Designing an antibody Fv against a Vibrio Tsi6 domain

The target is a Tsi6 domain-containing protein from Vibrio, and the sequence here may be just one domain of it. The site is a helical surface with an adjoining loop, rich in charged side chains. None of these binders has been made or tested, so every structure and binding effect is a prediction.

Target: MLKNLLVDQIKYTIKLLDDKYKRSGEVIILEYTNMYKEVLASIENDDSNDSVKMKALRLLNLTRGYMESSSDYQQKFLDEMYKTEKLIRSF

Starting design: VH: QVQLVQSGAEVKKPGSSVKVSCKASGGNFNPKNISWVRQAPGQGLEWMGGINRFYDTLNYAQKFQGRVTITADESTSTAYMELSSLRSEDTAVYYCARPYIVSQGLEFWGQGTLVTVSS VL: DIVMTQSPDSLAVSLGERATINCKSSQSLLSSKYGINYLAWYQQKPGQPPKLLIYWADSLQSGVPDRFSGSGSGTDFTLTISSLQAEDVAVYYCQQHSNGIYTFGQGTKVEIK

Predicted complex (target, then binder):
């Protein structure tokens, strides 16, 4: 179902954010990682679909926000963040 | 915080069955997201099987296929593991453990239930 | 069937020194789709249930001291304790879950020399 697809995409995006943080040490990457984990925590707690969606909406535009502060736009973690945001918009 | 509490120690005769329960206190718990792991005295960890609600899976380790049954009762938030046709080599501590949704690593463990099989 | 083999079976390390535990899988644990290694490390002290230390081969579980680290990919993995403390005396297990079932290594006992 769509919820399972979102979980898998968020997990993959968290992996890429973790890898980016190991390379860069940027606090903003850690902040994004924690925001992504909060959505999974809401799902783990069996929150309602509306509540999960409200938390997931906080992830929108993070890709754009990072790109406005970065000189390297061709990174895989950004591609996967964007895919996560697309899934959230169809949720 | 979720705490997993298991039923108490049991002494069983060969050929009988045992059913161990695992229940949460102090937080949310879906009993359809659980693994069972045993450890014989002085031995290593041995995964028996588990339910994962997020992937709709119920898997058993090949060694226990046909003897183990893992079930969940959502109304009482309780998971169960039943092992049949007990033998002396089934003497072990039996743990329930909850996979962490991010990693599927076994993050929360029950206290363990000693099952002793003796004549 | 995936077989997990740890080495050594036991080791003795002086306080403050580095401890290194190896784990080898009979098959690759690397997801080609996600680039994730489905390997975890656990610590078990006597009379206690195991404690998750490391997931995805190299990601530190929350609340675990940063002297613990994991590395490796595919079939060869390593757990490192950079400066052994007295409370680190335990048995350590690697564990895979890449094929829908979980398989533990046989364990490695770490002692103070």
């Amino acid at each position: 179902m769509l919820k399972n697809l979102l979980v898998d995409q968020i997990k993959y995006t968290i992996k890429l954010l973790d890898d980016k943080y190991k390379r860069s040490g940027e606090v903003i990457i850690l902040e994004y990682t924690n925001m992504y984990k909060e959505v999974l925590a809401s799902i783990e707690n069996d929150d309602s679909n509306d509540s999960v969606k409200m938390k997931a909406l906080r992830l929108l535009n993070l890709t754009r926000g990072y790109m406005e502060s970065s000189s390297d736009y061709q990174q895989k973690f950004l591609d996967e963040m964007y895919k996560t945001e697309k899934l959230i918009r169809s949720f | 915080q979720v705490q997993l509490v298991q039923s108490g120690a049991e002494v069983k005769k060969p050929g009988s069955s045992v059913k161990v329960s695992c229940k949460a206190s102090g937080g949310n718990f879906n009993p359809k997201n659980i693994s069972w792991v045993r450890q014989a005295p002085g031995q290593g960890l041995e995964w028996m099987g588990g339910i994962n609600r997020f992937y709709d899976t119920l898997n058993y380790a090949q060694k226990f296929q046909g003897r183990v049954t893992i079930t969940a009762d959502e109304s009482t938030s309780t998971a169960y593991m039943e092992l049949s046709s007990l033998r002396s080599e089934d003497t072990a501590v039996y743990y329930c453990a909850r996979p962490y949704i991010v990693s599927q690593g076994l993050e929360f463990w029950g206290q363990g239930t000693l099952v002793t099989v003796s004549s | 069937d995936i077989v997990m083999t740890q080495s050594p079976d036991s080791l003795a390390v002086s306080l403050g020194e580095r401890a290194t535990i190896n784990c080898k899988s009979s098959q690759s644990l690397l997801s080609s789709k996600y680039g994730i290694n489905y390997l975890a490390w656990y610590q078990q002290k006597p009379g206690q249930p195991p404690k998750l230390l490391i997931y995805w081969a190299d990601s530190l579980q929350s609340g675990v001291p940063d002297r613990f680290s994991g590395s490796g990919s595919g079939t060869d993995f390593t757990l490192t304790i950079s400066s052994l403390q007295a409370e680190d005396v335990a048995v350590y297990y690697c564990q895979q879950h890449s094929n829908g079932i979980y398989t533990f290594g046989q364990g490695t006992k770490v002692e103070i020399k």

H: marks the binder's heavy chain and L: its light chain, while unprefixed residues are the target's. Numbering is sequential along each chain. Each candidate is built on, and compared with, the best design so far.

1. Q: Is L:Ser59Asn predicted to be a stronger binder, a weaker one, or no change? A: A much weaker binder, so we keep the start. In CDR-L2, the serine only grazes Asp18 and Lys22, yet with asparagine no reliable binding pose emerges. Such faint contacts do not explain so large a loss.

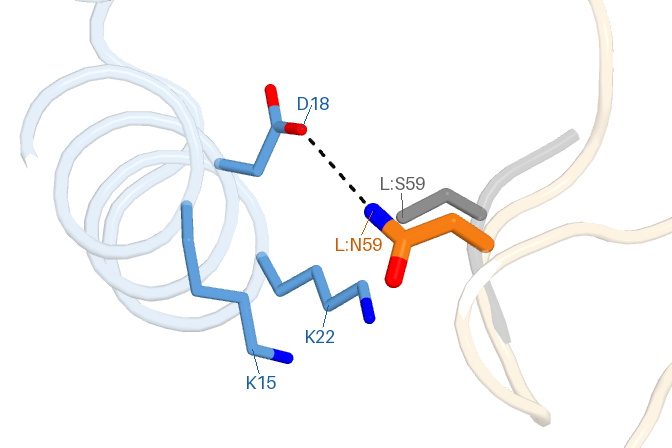
L:Ser59Asn near Lys15, Asp18 and Lys22, with the old side chain gray, the new one orange and target residues blue. Here and below, any dashes link polar atoms that lie close in one sampled model; the description keeps to bonds found in a majority of the models.

2. Q: Would H:Ile101Tyr be expected to bind any differently? A: Yes, more strongly, and it becomes the best design so far. This CDR-H3 isoleucine lies against Leu40 and Glu44, with a backbone hydrogen bond to Lys11. Tyrosine loses that bond but also covers Lys37 and Ala41, while H:Asn30 and H:Asn33 gain hydrogen bonds to Glu44. The broader coverage may be what helps.

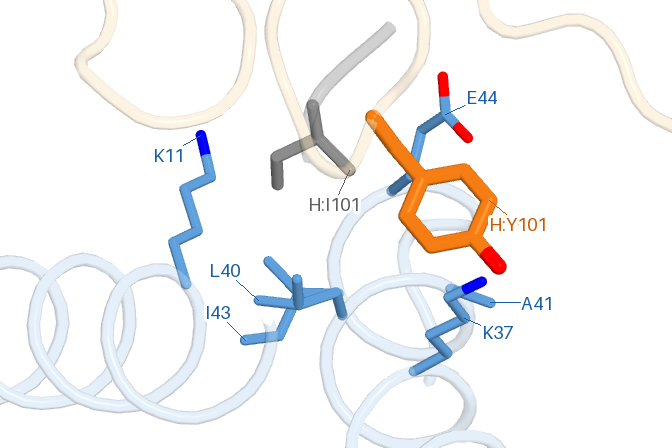
H:Ile101Tyr with Lys11, Lys37, Leu40, Ala41 and Glu44.

3. Q: How does predicted binding shift, if at all, with H:Phe29Lys/H:Tyr101Ile? A: Downward, so the tyrosine design stays. H:29, in CDR-H1, has no lasting target contact either way. Isoleucine regains its Lys11 bond but gives up Lys37 and Ala41, and the bonds from H:Asn30 and H:Asn33 to Glu44 vanish. This looks like the previous gain undone, though the lysine may contribute.

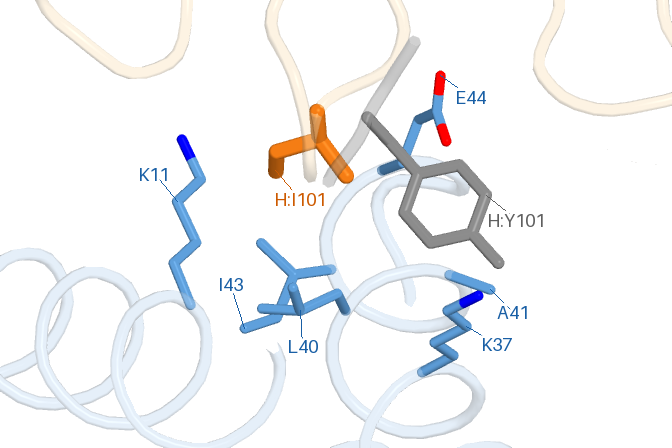
H:Tyr101Ile with Lys11, Lys37, Leu40, Ala41 and Glu44.

4. Q: Would ordering L:Ile36Phe give us a better predicted binder? A: No, a worse one, and we leave it. Both side chains rest on Tyr12 and Lys15 from CDR-L1, so the contacts offer no explanation. The rigid ring may simply fit less well.

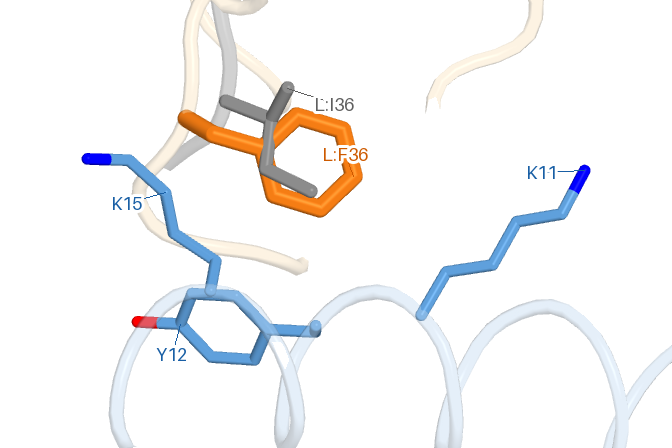
L:Ile36Phe with Lys11, Tyr12 and Lys15.

5. Q: Does L:Tyr34Leu reduce predicted affinity? A: Yes, it does, so tyrosine stays. This CDR-L1 ring lies against Asp8 and Tyr12, and with leucine the binder's placement becomes uncertain. Hydrophobicity alone apparently cannot stand in for a flat ring with a polar tip.

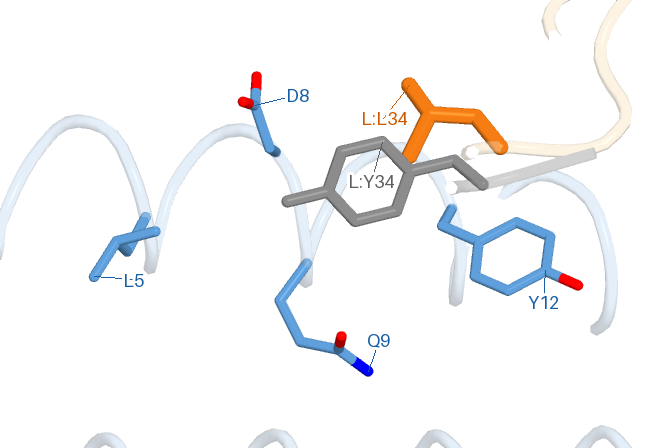
L:Tyr34Leu with Leu5, Asp8, Gln9 and Tyr12.

6. Q: Does computed binding rise after H:Arg98Gln/L:Tyr34Arg? A: No, it falls steeply, and neither replacement is kept. The pair removes a CDR-H3 salt bridge to Glu44 and the ring on Asp8 and Tyr12, leaving no dependable pose. Arginine could in principle pair with Asp8, but we cannot separate the two effects.

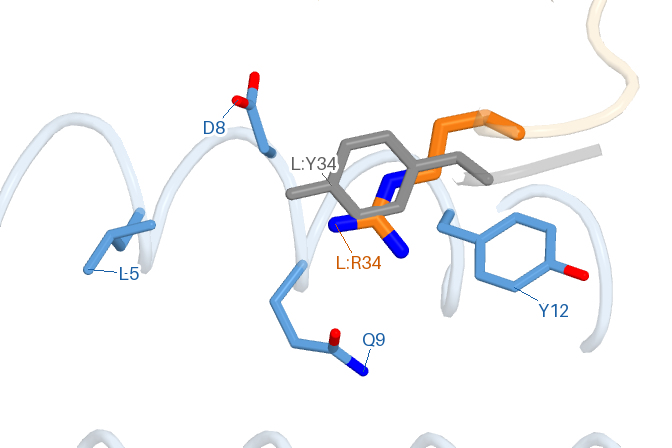
L:Tyr34Arg with Leu5, Asp8, Gln9 and Tyr12.

7. Q: Where does the prediction put H:Arg53Lys/H:Gln104Ala: stronger, weaker or unchanged? A: Stronger, and we carry both forward. In CDR-H2, lysine keeps arginine's packing and salt bridge with Asp46, without the close approach to the like-charged Lys3. In CDR-H3, alanine drops glutamine's marginal contact with Lys11. The pose shifts: H:Asn30 moves from Glu44 and Asp46 to Asn45, and H:Tyr55 hydrogen-bonds to Glu44. Less repulsion may help, but neither replacement can be credited alone.

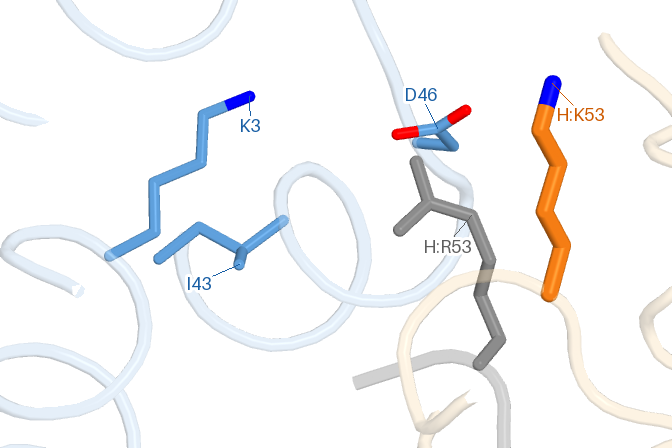
H:Arg53Lys with Lys3, Ile43 and Asp46.

8. Q: Would H:Tyr101Ile now be expected to bind any differently? A: Yes, far more strongly, making it the best design so far. In the shifted pose, tyrosine covers only Lys37 and Leu40, whereas isoleucine reaches Ala41 too. H:Asn52 gains a hydrogen bond to the Glu44 backbone, and L:Tyr55 settles against Asp18. The preference has reversed, which suggests that the best side chain here depends on the pose.

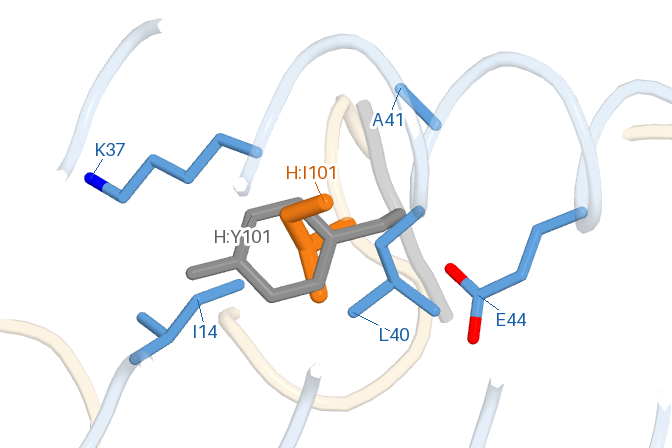
H:Tyr101Ile with Ile14, Lys37, Leu40, Ala41 and Glu44.

9. Q: How does modelled binding shift, if at all, with H:Phe29Lys alone? A: It hardly shifts, so phenylalanine remains. The ring only brushes Asn45, and lysine has no persistent contact. H:Asn28 and H:Asn33 gain contacts with Asn45 as H:Asn30 and H:Arg98 lose some, apparently an even trade.

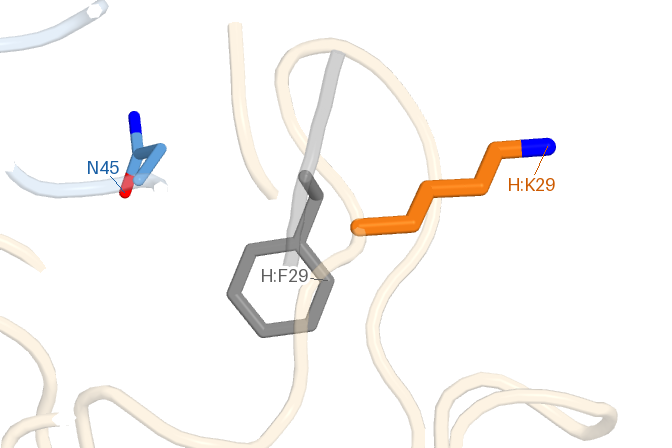
H:Phe29Lys beside Asn45.

10. Q: Would ordering L:Tyr55Asn get us a better predicted binder? A: No, a far worse one, which we discard. Though a framework residue, this tyrosine lies against Asp18 and hydrogen-bonds to both Asp18 and Lys37. With asparagine, no trustworthy pose is found. It can form hydrogen bonds too, but probably lacks the reach and packing surface.

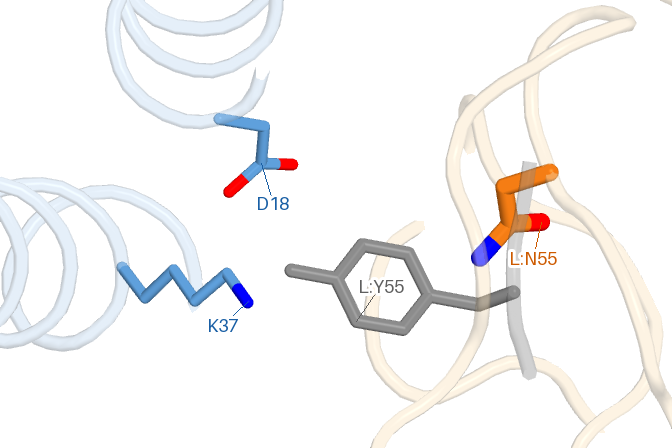
L:Tyr55Asn with Asp18 and Lys37.

11. Q: Does H:Val102Tyr lower computed affinity? A: No, it leaves it about as is, and valine stays. Either CDR-H3 residue rests on Glu44 and hydrogen-bonds to it through the backbone, which may explain the tolerance. Some CDR-H1 contacts with Asn45 and Asp47 go without evident cost.

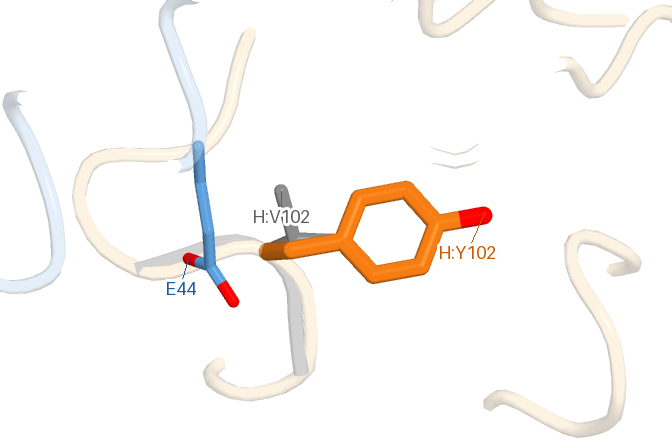
H:Val102Tyr beside Glu44.

12. Q: Does predicted binding rise after L:Tyr38Leu? A: No, it falls sharply, so we keep tyrosine. This CDR-L1 residue scarcely meets Lys11, and leucine holds no contact. Hydrogen bonds from H:Asn28 to Asp47 and from H:Asn52 to the Glu44 backbone are lost. Direct contacts explain little; perhaps the ring supports neighbouring binder loops.

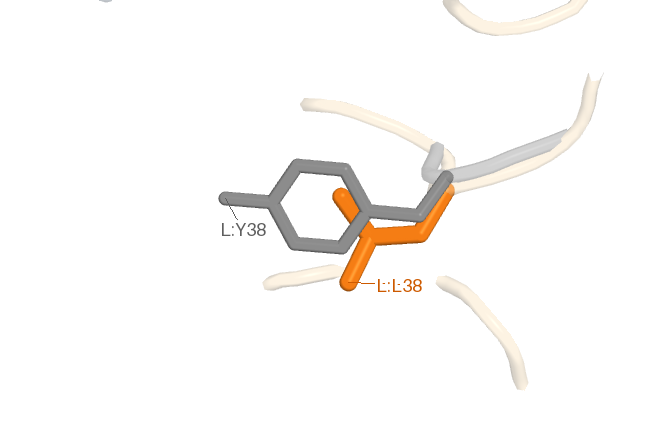
L:Tyr38Leu, with the old binder laid onto the new pose and no target residue close enough to draw.

13. Q: Is L:Tyr55Asp a stronger predicted binder, a weaker one, or no change? A: A far weaker one, and it is set aside. The ring that links Asp18 and Lys37 is gone, and the pose is again uncertain. Aspartate might repel Asp18, but neutral asparagine fares badly too, so losing the tyrosine is the likelier common cause.

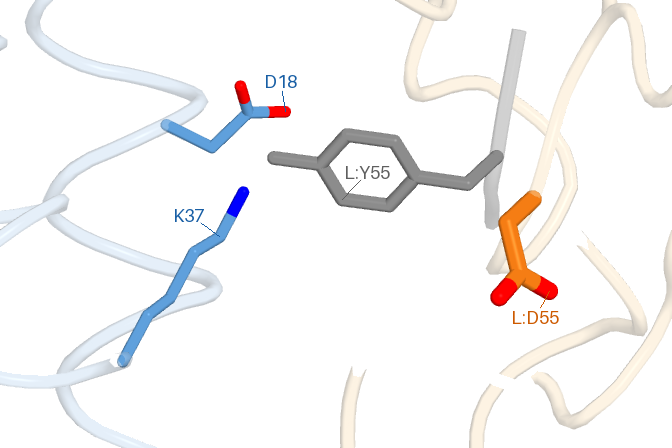
L:Tyr55Asp with Asp18 and Lys37.

14. Q: Would H:Ser103Ile be predicted to bind any differently? A: No, essentially no differently, so serine stays. In CDR-H3, isoleucine turns a glancing contact with Lys11 into real packing. However, L:Ile36 leaves Lys11, L:Tyr55 loses its Asp18 hydrogen bond, and H:Glu74 nears the like-charged Asp46. Gains and losses seem to cancel.

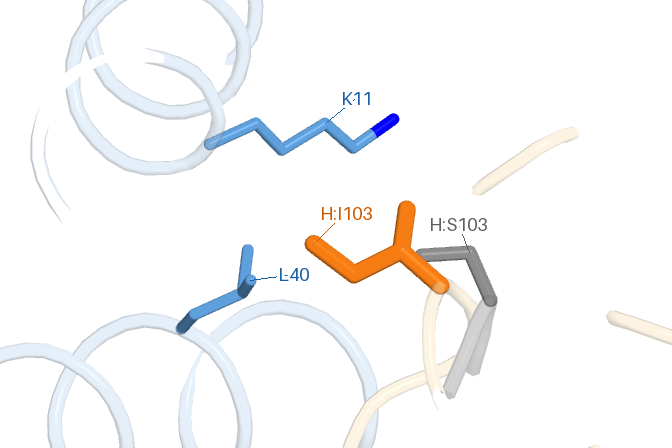
H:Ser103Ile with Lys11 and Leu40.

15. Q: Which way, if any, does computed binding move with L:Tyr34Asp? A: Far downward, and we pass over it. Tyrosine now hydrogen-bonds to Asp8 and lies across Asp8, Lys11 and Tyr12, whereas aspartate only skims Tyr12. Negative charge near Asp8 may hurt, but the leucine result also points to the missing ring.

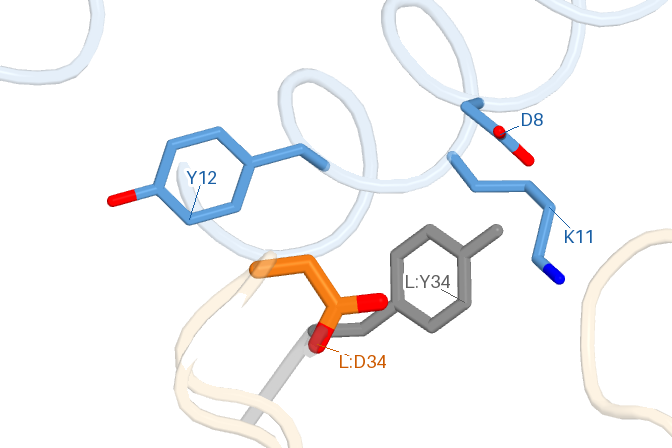
L:Tyr34Asp with Asp8, Lys11 and Tyr12.

16. Q: Would ordering L:Gly35Asn give us a better predicted binder? A: No, an equivalent one, so glycine remains. Both residues sit at the fringe of Lys15 in CDR-L1, and the added side chain seems to find nothing useful to do.

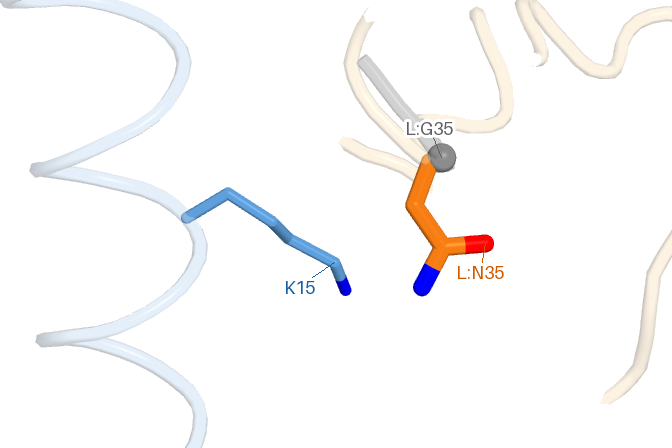
L:Gly35Asn beside Lys15.

17. Q: Does H:Ile101Leu reduce modelled affinity? A: No, it stays about level, and we keep isoleucine. Leucine covers the same Lys37, Leu40 and Ala41, with some reshuffling of contacts elsewhere. In this pose, a medium-sized aliphatic side chain seems to matter more than its exact branching.

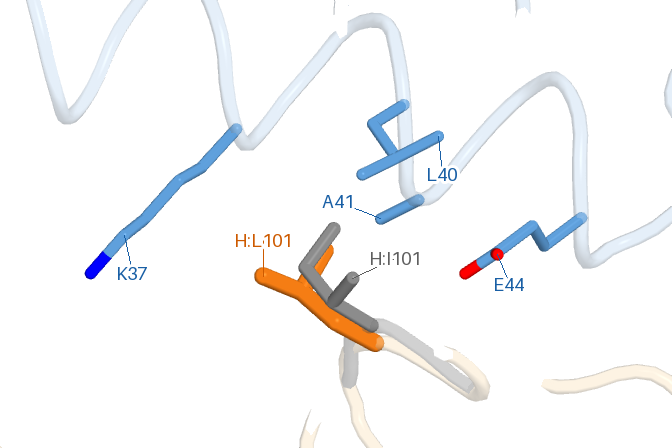
H:Ile101Leu with Lys37, Leu40, Ala41 and Glu44.

18. Q: Does predicted binding rise after H:Lys53Leu/L:Lys33Tyr? A: No, it drops a long way, so both lysines stay. Leucine still rests on Asp46 but cannot form the salt bridge. In CDR-L1, tyrosine trades the salt bridge with Asp8 for a faint touch. Lost charge pairing is the probable cause, though we cannot divide the blame.

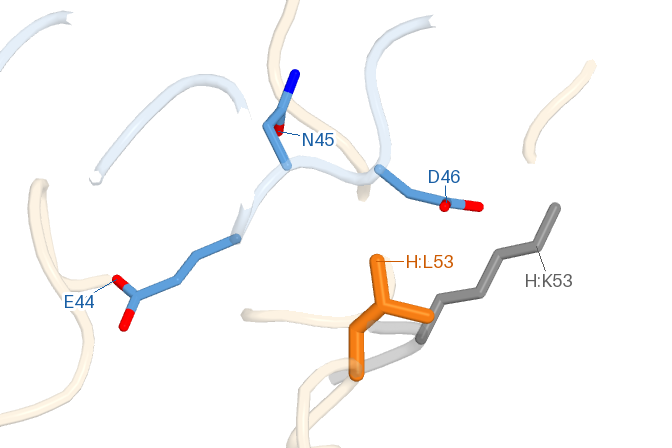
H:Lys53Leu with Glu44, Asn45 and Asp46.

The overall best is candidate 8, which has a confidently modelled interface and is predicted to bind far better than the start. With H:101 back at isoleucine, it differs from the start only by H:Arg53Lys/H:Gln104Ala.

Final design: VH: QVQLVQSGAEVKKPGSSVKVSCKASGGNFNPKNISWVRQAPGQGLEWMGGINKFYDTLNYAQKFQGRVTITADESTSTAYMELSSLRSEDTAVYYCARPYIVSAGLEFWGQGTLVTVSS VL: DIVMTQSPDSLAVSLGERATINCKSSQSLLSSKYGINYLAWYQQKPGQPPKLLIYWADSLQSGVPDRFSGSGSGTDFTLTISSLQAEDVAVYYCQQHSNGIYTFGQGTKVEIK

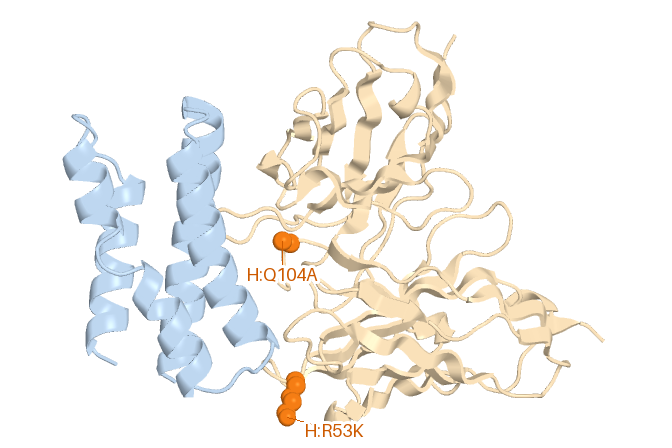
The final complex, with the target pale blue, the binder pale orange and the side chains that differ from the start as orange spheres.

So what does this target want? The predictions favor tyrosine at L:34, across Asp8, Lys11 and Tyr12, and at L:55, between Asp18 and Lys37. In the final pose they favor isoleucine or leucine at H:101, against Lys37, Leu40 and Ala41. Lysines at H:53 and L:33 supply positive partners for Asp46 and Asp8, and the H:53 lysine is favored together with alanine at H:104, although the evidence comes only from paired replacements. L:Trp56 on Lys11, Ile14 and Lys15, L:Asp58 paired with Lys15 and Lys22, and H:Phe54 and H:Tyr55 around Glu44 also carry the modelled interface, but are never varied.

The predictions argue against shrinking either interface tyrosine, putting phenylalanine at L:36, or removing both lysines. They also favor leaving L:Ser59 and L:Tyr38 alone, despite their modest contacts. H:29, H:102, H:103 and L:35 tolerate the replacements tried, without predicted gain. After any shift in pose, earlier side-chain choices are worth testing again.